A nanobody against a 23S rRNA methyltransferase

The target was a 23S rRNA methyltransferase from Bdellovibrionales.

Target sequence: MIEISSKTNDHFRRWSDLSSARGIKKHSEFILMGEKLIEEFLENPNFRIKGEIVHEDLKSVTMTAPKLKGQRIPVFKLPKALFNEIDVVGTHYNLLVLEPKEIAPLTTAKAEGLEVISPLGDPSNLGALARSSLAFGASKMILTEESCSPYHPKAIKASAGALLKLPLFKIGKFADFVSNNDQIYALDMKGESVANFKWPKNVRIALGEEGPGFSGIKNLQRLSVATQSVESLNATVAGSIALYSYSCQHR

Starting nanobody, numbered sequentially along the chain: EVQLVESGGGLVKPGGSLRLSCAASGFTSRPLLMAWFRQAPGKEREFVSAIFLDEFTMYADSVKGRFTISRDNAKNSLYLQMNSLRAEDTAVYYCAALTVTPSGRLQIYWGQGTLVTVSS

The two are predicted to dock like this:
Amino acid sequence: MIEISSKTNDHFRRWSDLSSARGIKKHSEFILMGEKLIEEFLENPNFRIKGEIVHEDLKSVTMTAPKLKGQRIPVFKLPKALFNEIDVVGTHYNLLVLEPKEIAPLTTAKAEGLEVISPLGDPSNLGALARSSLAFGASKMILTEESCSPYHPKAIKASAGALLKLPLFKIGKFADFVSNNDQIYALDMKGESVANFKWPKNVRIALGEEGPGFSGIKNLQRLSVATQSVESLNATVAGSIALYSYSCQHR
Amino acid sequence: EVQLVESGGGLVKPGGSLRLSCAASGFTSRPLLMAWFRQAPGKEREFVSAIFLDEFTMYADSVKGRFTISRDNAKNSLYLQMNSLRAEDTAVYYCAALTVTPSGRLQIYWGQGTLVTVSS
Repeated sequence: MIEISSKTNDHFRRWSDLSSARGIKKHSEFILMGEKLIEEFLENPNFRIKGEIVHEDLKSVTMTAPKLKGQRIPVFKLPKALFNEIDVVGTHYNLLVLEPKEIAPLTTAKAEGLEVISPLGDPSNLGALARSSLAFGASKMILTEESCSPYHPKAIKASAGALLKLPLFKIGKFADFVSNNDQIYALDMKGESVANFKWPKNVRIALGEEGPGFSGIKNLQRLSVATQSVESLNATVAGSIALYSYSCQHR
Repeated sequence: EVQLVESGGGLVKPGGSLRLSCAASGFTSRPLLMAWFRQAPGKEREFVSAIFLDEFTMYADSVKGRFTISRDNAKNSLYLQMNSLRAEDTAVYYCAALTVTPSGRLQIYWGQGTLVTVSS
């Protein structure tokens, strides 16, 4: 067990930088936070573990994990004050330092199953959409230049771990992708009602930010979740209804 | 005839708790989603929480960790457990149900609302 007692320590400085896409890329690390997420991860580890962080009241969970037998994972002990600076989600539980996977560029011309494009800069919104995408059978999530890092600790937490399970691919700016590719469906307030829509088995749907949505982007076929009222649905709720509608037609 | 009837609203002090109920009747098939929305005075109705038929749940950021949605299929009821209430939670709370017909048509039904007041 390695004790760290100073903010000037290189490990602490590096971990403090992991709440940004730049820091995650620079250090090739991210932090998994949350008791349930860590328990689920330890049952089927699918990322390389670079370390475990505990404070004085916590015992290591990686030392006794059956799926990690024979691996030497560094365990770092921090004073609670320093630990709380790293624990940006505020879980007050062991933290795992993991190595991110390279996110491959999207190279397929046609959709394979349900592909979800998520130009979402807010970690909570990206996470919520990833959770719904996994639950309703998306084959992959496509990140854009506008997207926050899928390894942002708040995004992973909001996704209930879905961002660690879904196949992830990347494209550049969403508008550029739409200009150069086959017809893409987008959820928008002004779109054709999903109520009468026959979902293709192989489809790309863009689920974007609240507010202006996709209003400035041409060459999209727009869909909406039609209701009897004009109240705007939260974008992640509307997206989840659309994805559920797909899952009902293609179980 | 489809009906949604809310109950459990009232006056509560900050930090307190309330449990809202919504009794649903008249559906020919179970709704794919049931939800709570709220409308504070002078504001637009806003999403609070939803639960799908398969128990997938969603929460607005402002209520995550404080509110819990659940449903009881045997009683055909929807619930919202509200803990750590704040003044900004003061609103009329509405129950909603969304159905999908075999043809994919979406229909939403609304209750009459129940008032929650969070005040000293």

Nothing was measured in the laboratory; all structures and effects on binding were predicted by a model.

1. The first trial changed the binder's Leu106 to Val, in CDR3, and greatly loosened predicted binding. The leucine had rested against Ala195 and Val225 of the target, whereas the variant could not be placed with confidence. The shorter valine probably lacked the reach for this nonpolar patch, and the starting design was kept.

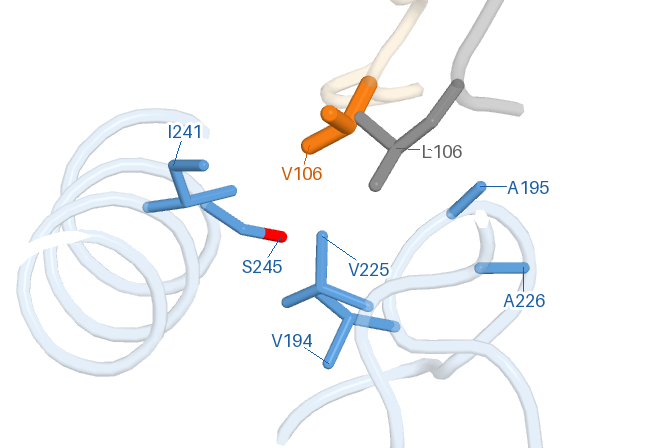
Leu106 to Val, with the old side chain gray, the new one orange, and target residues including Ala195, Val225 and Ile241 blue. These views use one predicted model apiece and draw its polar contacts as dashes; the text counts only contacts that most of the models share.

2. After the mutation of Leu98 to Gln, also in CDR3, computed binding was far weaker than in the starting design. Leu98 had packed against the target's Ile241, and with glutamine no reliable binding arrangement emerged. A polar amide was presumably a poor partner for a hydrocarbon side chain that offers no hydrogen bonds. Leucine stayed.

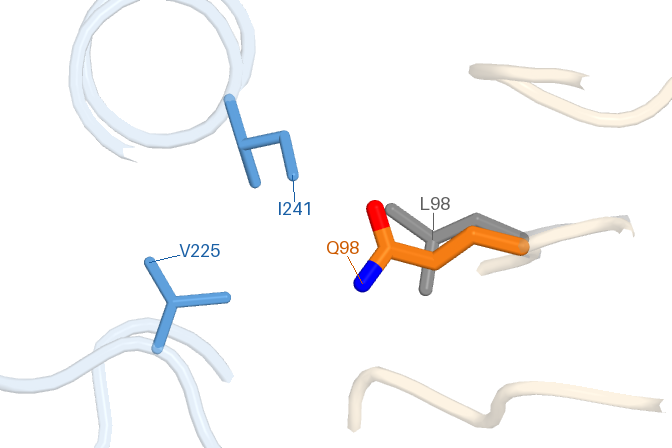
Leu98 to Gln, beside target residues Val225 and Ile241.

3. With Phe56 changed to Arg in CDR2, the binder was predicted to hold the target much more loosely. The ring had lain against a helical stretch of the target comprising Arg131, Ser132, Ala135 and Phe136. The variant had no well-defined position and was dropped. Loss of the ring was a likely cause, perhaps compounded by a positive charge near Arg131.

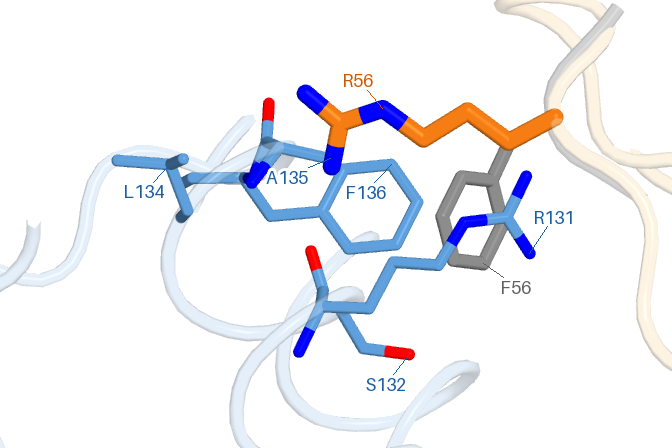
Phe56 to Arg, laid onto the earlier pose, with target residues Arg131, Ser132, Ala135 and Phe136.

4. Phe56 to Thr was compared with the starting design, and the computed outcome was strongly negative for binding. No dependable complex replaced the one in which the ring had covered the target helix. Threonine is uncharged, so the failure suggested that losing the broad aromatic surface was damaging even without repulsion.

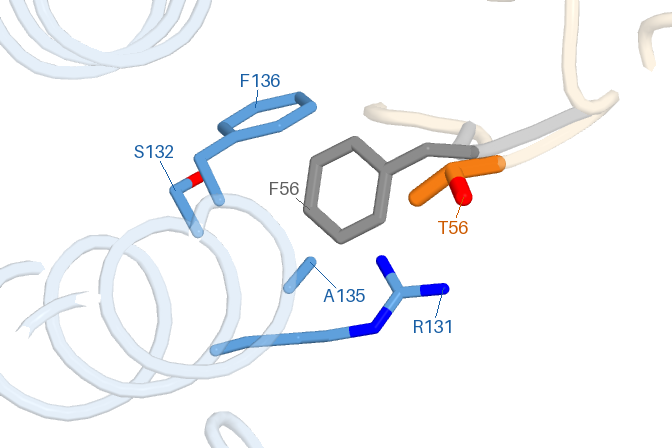
Phe56 to Thr, superimposed on the earlier pose beside the target's Arg131, Ser132, Ala135 and Phe136.

5. Introduced into the starting design, Leu98 to Tyr loosened predicted binding, though less severely than glutamine had. Leucine's contact with the target's Ile241 gave way to an uncertain placement. Tyrosine may have preserved some nonpolar character while fitting poorly where a compact, branched side chain had sat. It was not retained.

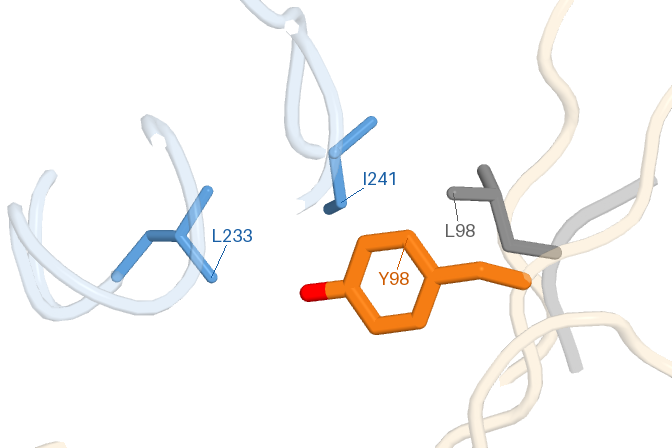
Leu98 to Tyr, with target residues Leu233 and Ile241.

6. Modelled binding after Phe56 to Asp was far weaker. A carboxylate could in principle pair with the target's Arg131, one of the ring's former partners, but no credible bound arrangement appeared. With both charges and a small polar residue rejected, this site seemed to depend on nonpolar packing.

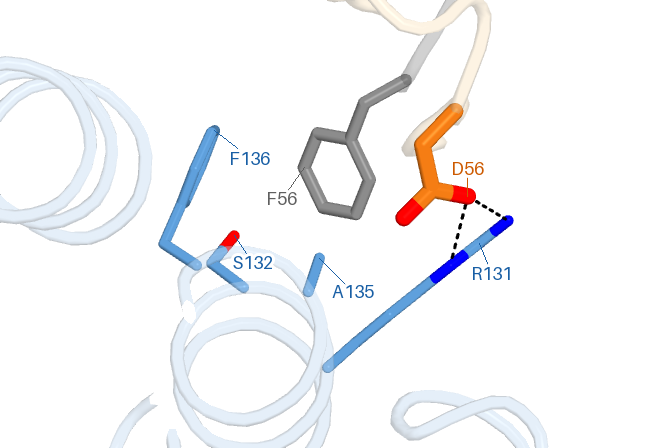
Phe56 to Asp, with the target's Arg131, Ser132, Ala135 and Phe136.

7. After Gly104 to Trp in CDR3, the binder was expected to grip far more loosely than the starting design. Glycine had only grazed the target's Ala195 and Asn196, and the variant's position was unresolved. Such slight contacts did not explain the loss; the loop may have needed glycine's backbone freedom or lacked room for an indole. Glycine was kept.

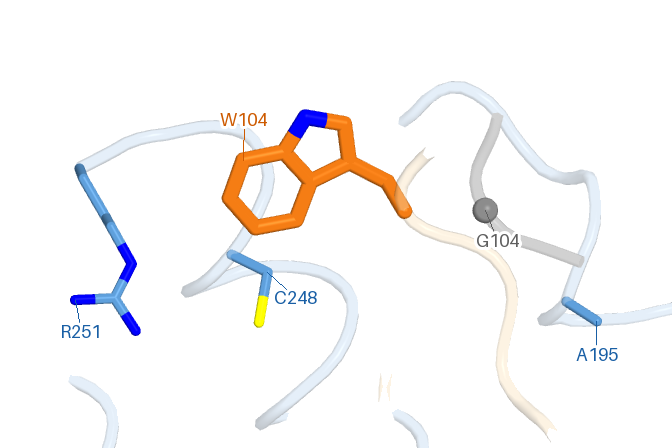
Gly104 to Trp, with target residues Ala195, Cys248 and Arg251.

8. For Phe52 to Glu in CDR2, the computed comparison with the starting design was strongly unfavorable. Phe52 had nestled among the target's helical residues Phe136, Ser240, Ile241 and Tyr244, while the variant found no convincing fit and was discarded. Burying a charge in these largely hydrophobic surroundings would probably have been costly, as would losing the ring.

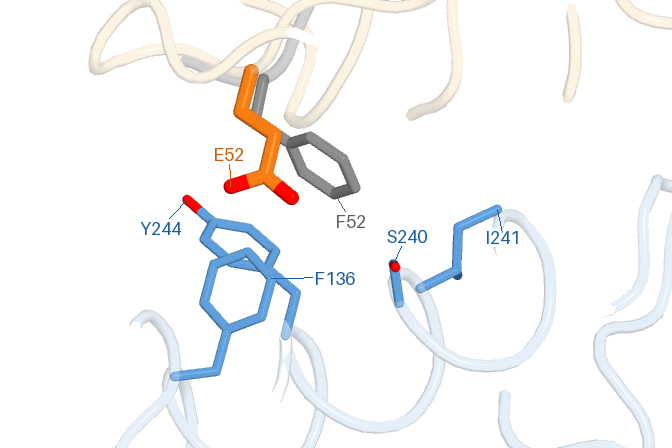
Phe52 to Glu, laid onto the earlier pose among the target's Phe136, Ser240, Ile241 and Tyr244.

9. Built into CDR3 of the starting design, Ile108 to Leu tightened predicted binding. Isoleucine had scarcely reached Thr227 in a target loop, whereas leucine packed against it. Because the two are isomers, the gain probably came from shape, with leucine branching farther from the backbone. This variant became the best design so far.

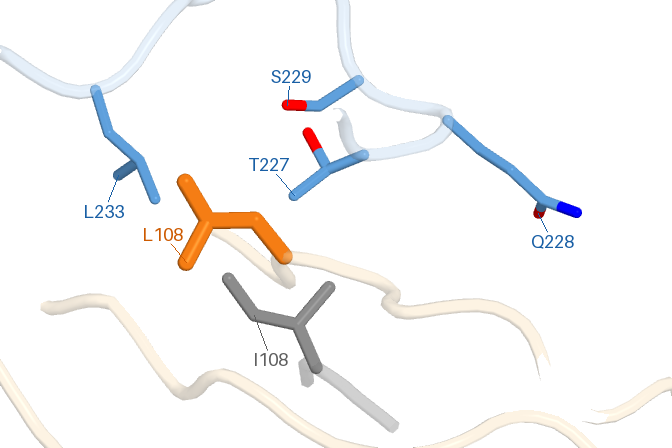
Ile108 to Leu, with target residues Thr227, Gln228, Ser229 and Leu233.

10. Predicted binding after Gln107 to Leu, the neighboring CDR3 position, was far weaker than in the best design so far. Gln107 had lain against the target's Gln228, and the variant could not be reliably positioned. That polar loop residue may have suited an amide partner better than a hydrocarbon, and glutamine remained.

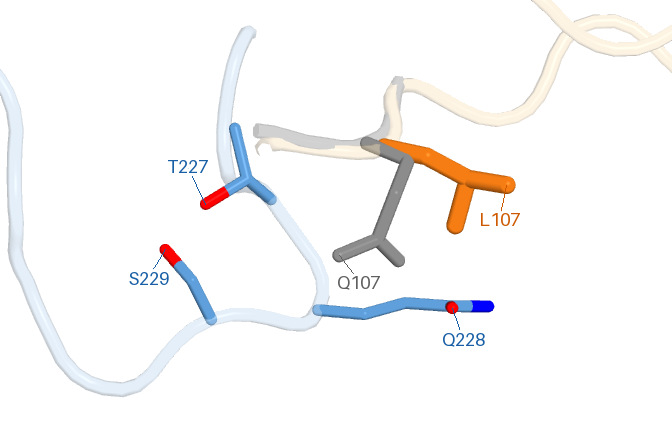
Gln107 to Leu, superimposed on the earlier pose near the target's Thr227, Gln228 and Ser229.

11. After Leu98 to Ser, the modelled binder held on much more loosely than the best design so far. No trustworthy complex was obtained, and serine was probably too short and polar to replace leucine against the target's Ile241. Leucine stayed, having outperformed glutamine, tyrosine and serine, which suggested a need for both hydrophobicity and moderate size.

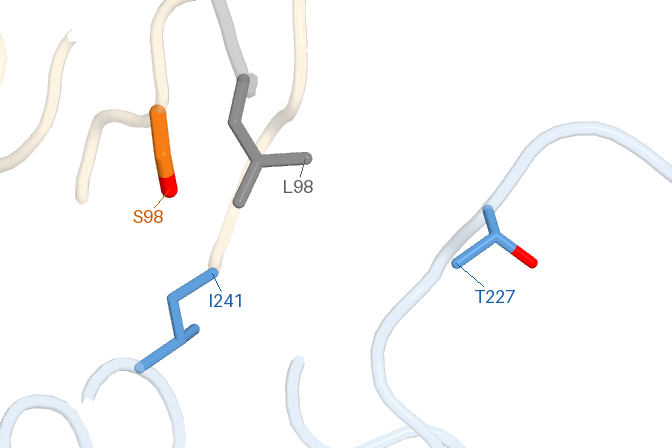
Leu98 to Ser, with target residues Thr227 and Ile241.

12. Leu108 to Ser was computed against the best design so far, with a strongly negative result for binding. The binder adopted a different pose, in which Ser108 merely brushed the target's Thr107 and Ala109 instead of packing on Thr227. Leucine, which was retained, may therefore have helped to fix the binder's orientation.

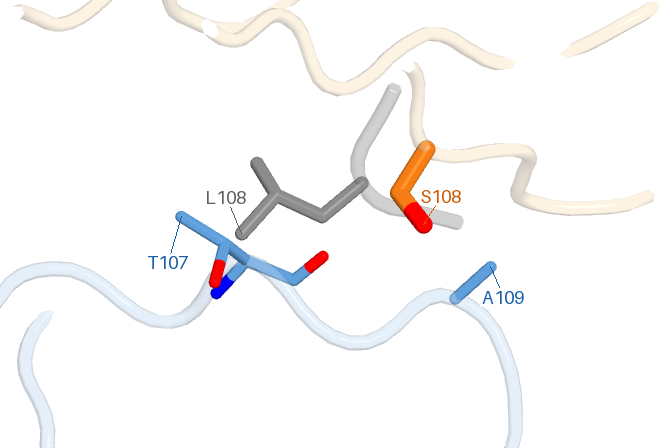
Leu108 to Ser, with the old binder laid onto the new pose beside the target's Thr107 and Ala109.

13. Added to the best design so far, Asp54 to Asn in CDR2 strengthened predicted binding. Aspartate had made only glancing contact with the target's Phe136 and Tyr244, while asparagine settled against Tyr244. A neutral amide was plausibly easier to place beside an aromatic ring than a carboxylate. Although the binder's Gly104 lost a backbone hydrogen bond to the target's Asn196, Asn54 was carried forward with Leu108.

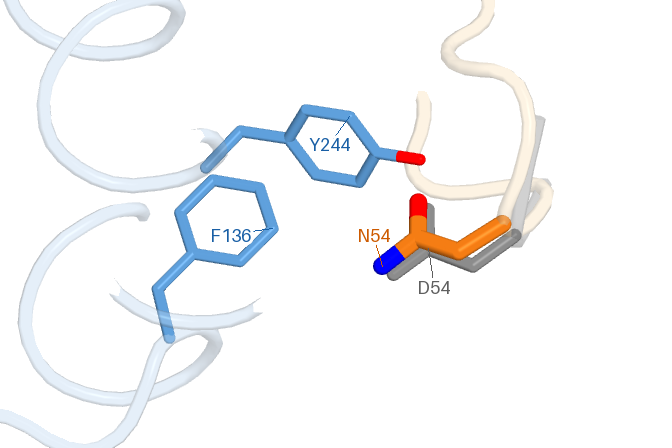
Asp54 to Asn, with target residues Phe136 and Tyr244.

14. Computed binding after Leu106 to Tyr was far stronger than in the best design so far. Tyrosine kept leucine's contacts with the target's Ala195 and Val225 and added Val194 and Ile241. Its long, flat side chain apparently spanned a hydrophobic patch that leucine had only partly covered, consistent with the earlier loss on shortening to valine. Tyr106 joined Asn54 and Leu108.

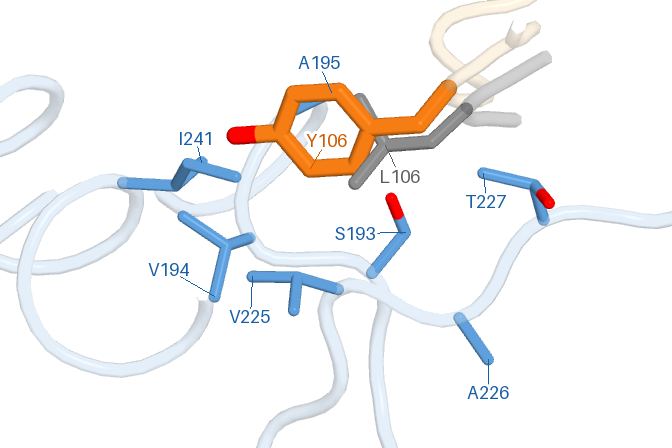
Leu106 to Tyr, among target residues including Val194, Ala195, Val225 and Ile241.

15. After Tyr106 to Pro, the predicted hold on the target was far looser than that of the best design so far. The ring's packing across the target's Val194, Ala195, Val225 and Ile241 was replaced by no definite arrangement. Proline has little reach and restricts the backbone, either of which could have accounted for the loss. Tyrosine stayed.

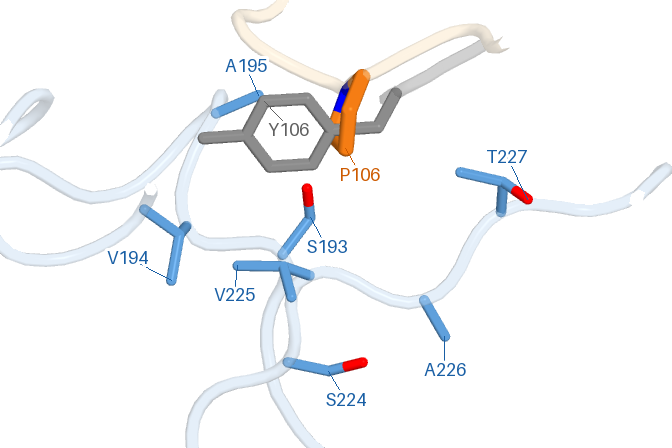
Tyr106 to Pro, laid onto the earlier pose near target residues including Val194, Ala195 and Val225.

16. Set against the best design so far, Tyr106 to Ile was computed to be highly unfavorable. Isoleucine still met the target's Val194 and Ala195 but no longer packed on Val225 or Ile241. Elsewhere, the binder's Val100 lost its packing on Ala195, and its Thr57 and Gly104 lost backbone hydrogen bonds to the target's Arg131 and Ser193, respectively. Hydrophobicity alone thus seemed insufficient, and the retained tyrosine may have helped seat the wider interface.

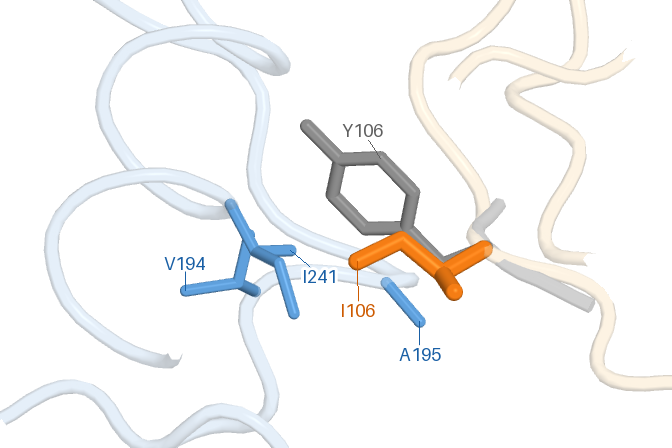
Tyr106 to Ile, with the old binder laid onto the new pose beside the target's Val194, Ala195 and Ile241.

17. Placed in the best design so far, Thr57 to Ala in CDR2 left predicted binding about the same. The hydrogen bond to the target's Arg131 survived, presumably because it used the binder's backbone rather than the threonine hydroxyl. The binder's Phe52 gained packing on the target's Phe136 without a clear overall benefit, and the mutation was not adopted.

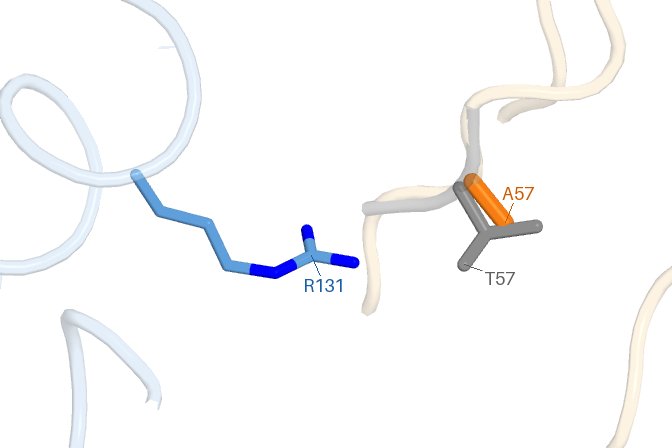
Thr57 to Ala, beside target residue Arg131.

The best design overall came from trial 14 and combined Asp54 to Asn, Leu106 to Tyr and Ile108 to Leu. It was predicted to bind far better than the starting nanobody, and its interface was modelled with confidence.

Final sequence: EVQLVESGGGLVKPGGSLRLSCAASGFTSRPLLMAWFRQAPGKEREFVSAIFLNEFTMYADSVKGRFTISRDNAKNSLYLQMNSLRAEDTAVYYCAALTVTPSGRYQLYWGQGTLVTVSS

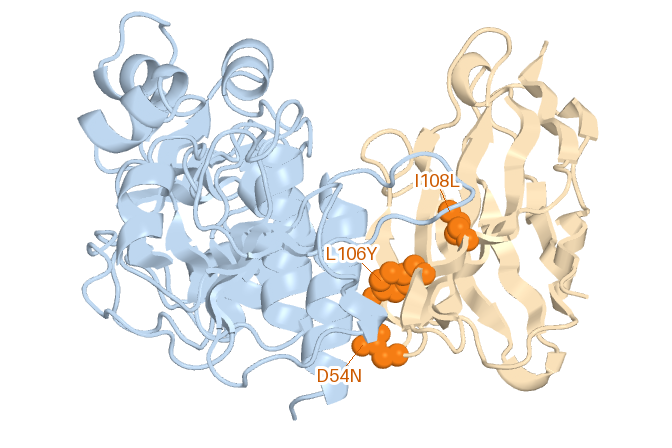
The whole final complex, with the target pale blue, the binder pale orange and the side chains that differ from the start as orange spheres.

The predictions favored a binder that covered the target's nonpolar surfaces with closely fitting side chains from CDR2 and CDR3. In CDR2, this meant aromatic Phe56 against the target helix from Arg131 to Phe136, aromatic Phe52 against Ser240, Ile241 and Tyr244, and neutral Asn54 against Tyr244. Binder position 57 bonded through its backbone and accepted threonine or alanine.

In CDR3, the predictions favored a medium-sized aliphatic Leu98 on the target's Ile241 and a large aromatic Tyr106 across Val194, Ala195, Val225 and Ile241. They also preferred polar Gln107 and small Gly104, whose backbone bonded to the target's Ser193 and Asn196 in the final complex. Leucine was the best residue tried at binder position 108, although its final contact was a backbone hydrogen bond to the target's Ser229, leaving the role of its earlier packing on Thr227 uncertain.

Around these positions, the binder's Leu32, Leu33, Phe47, Met58, Val100 and Trp110 supplied further packing, and its Asp61 formed a hydrogen bond to the target's Ser124, but none of them was varied. The changes to avoid, according to the predictions, were charged or polar replacements at binder positions 52, 56 and 98, a negative charge at 54, added bulk at 98 or 104, a shorter nonaromatic side chain at 106, leucine at 107 and serine at 108.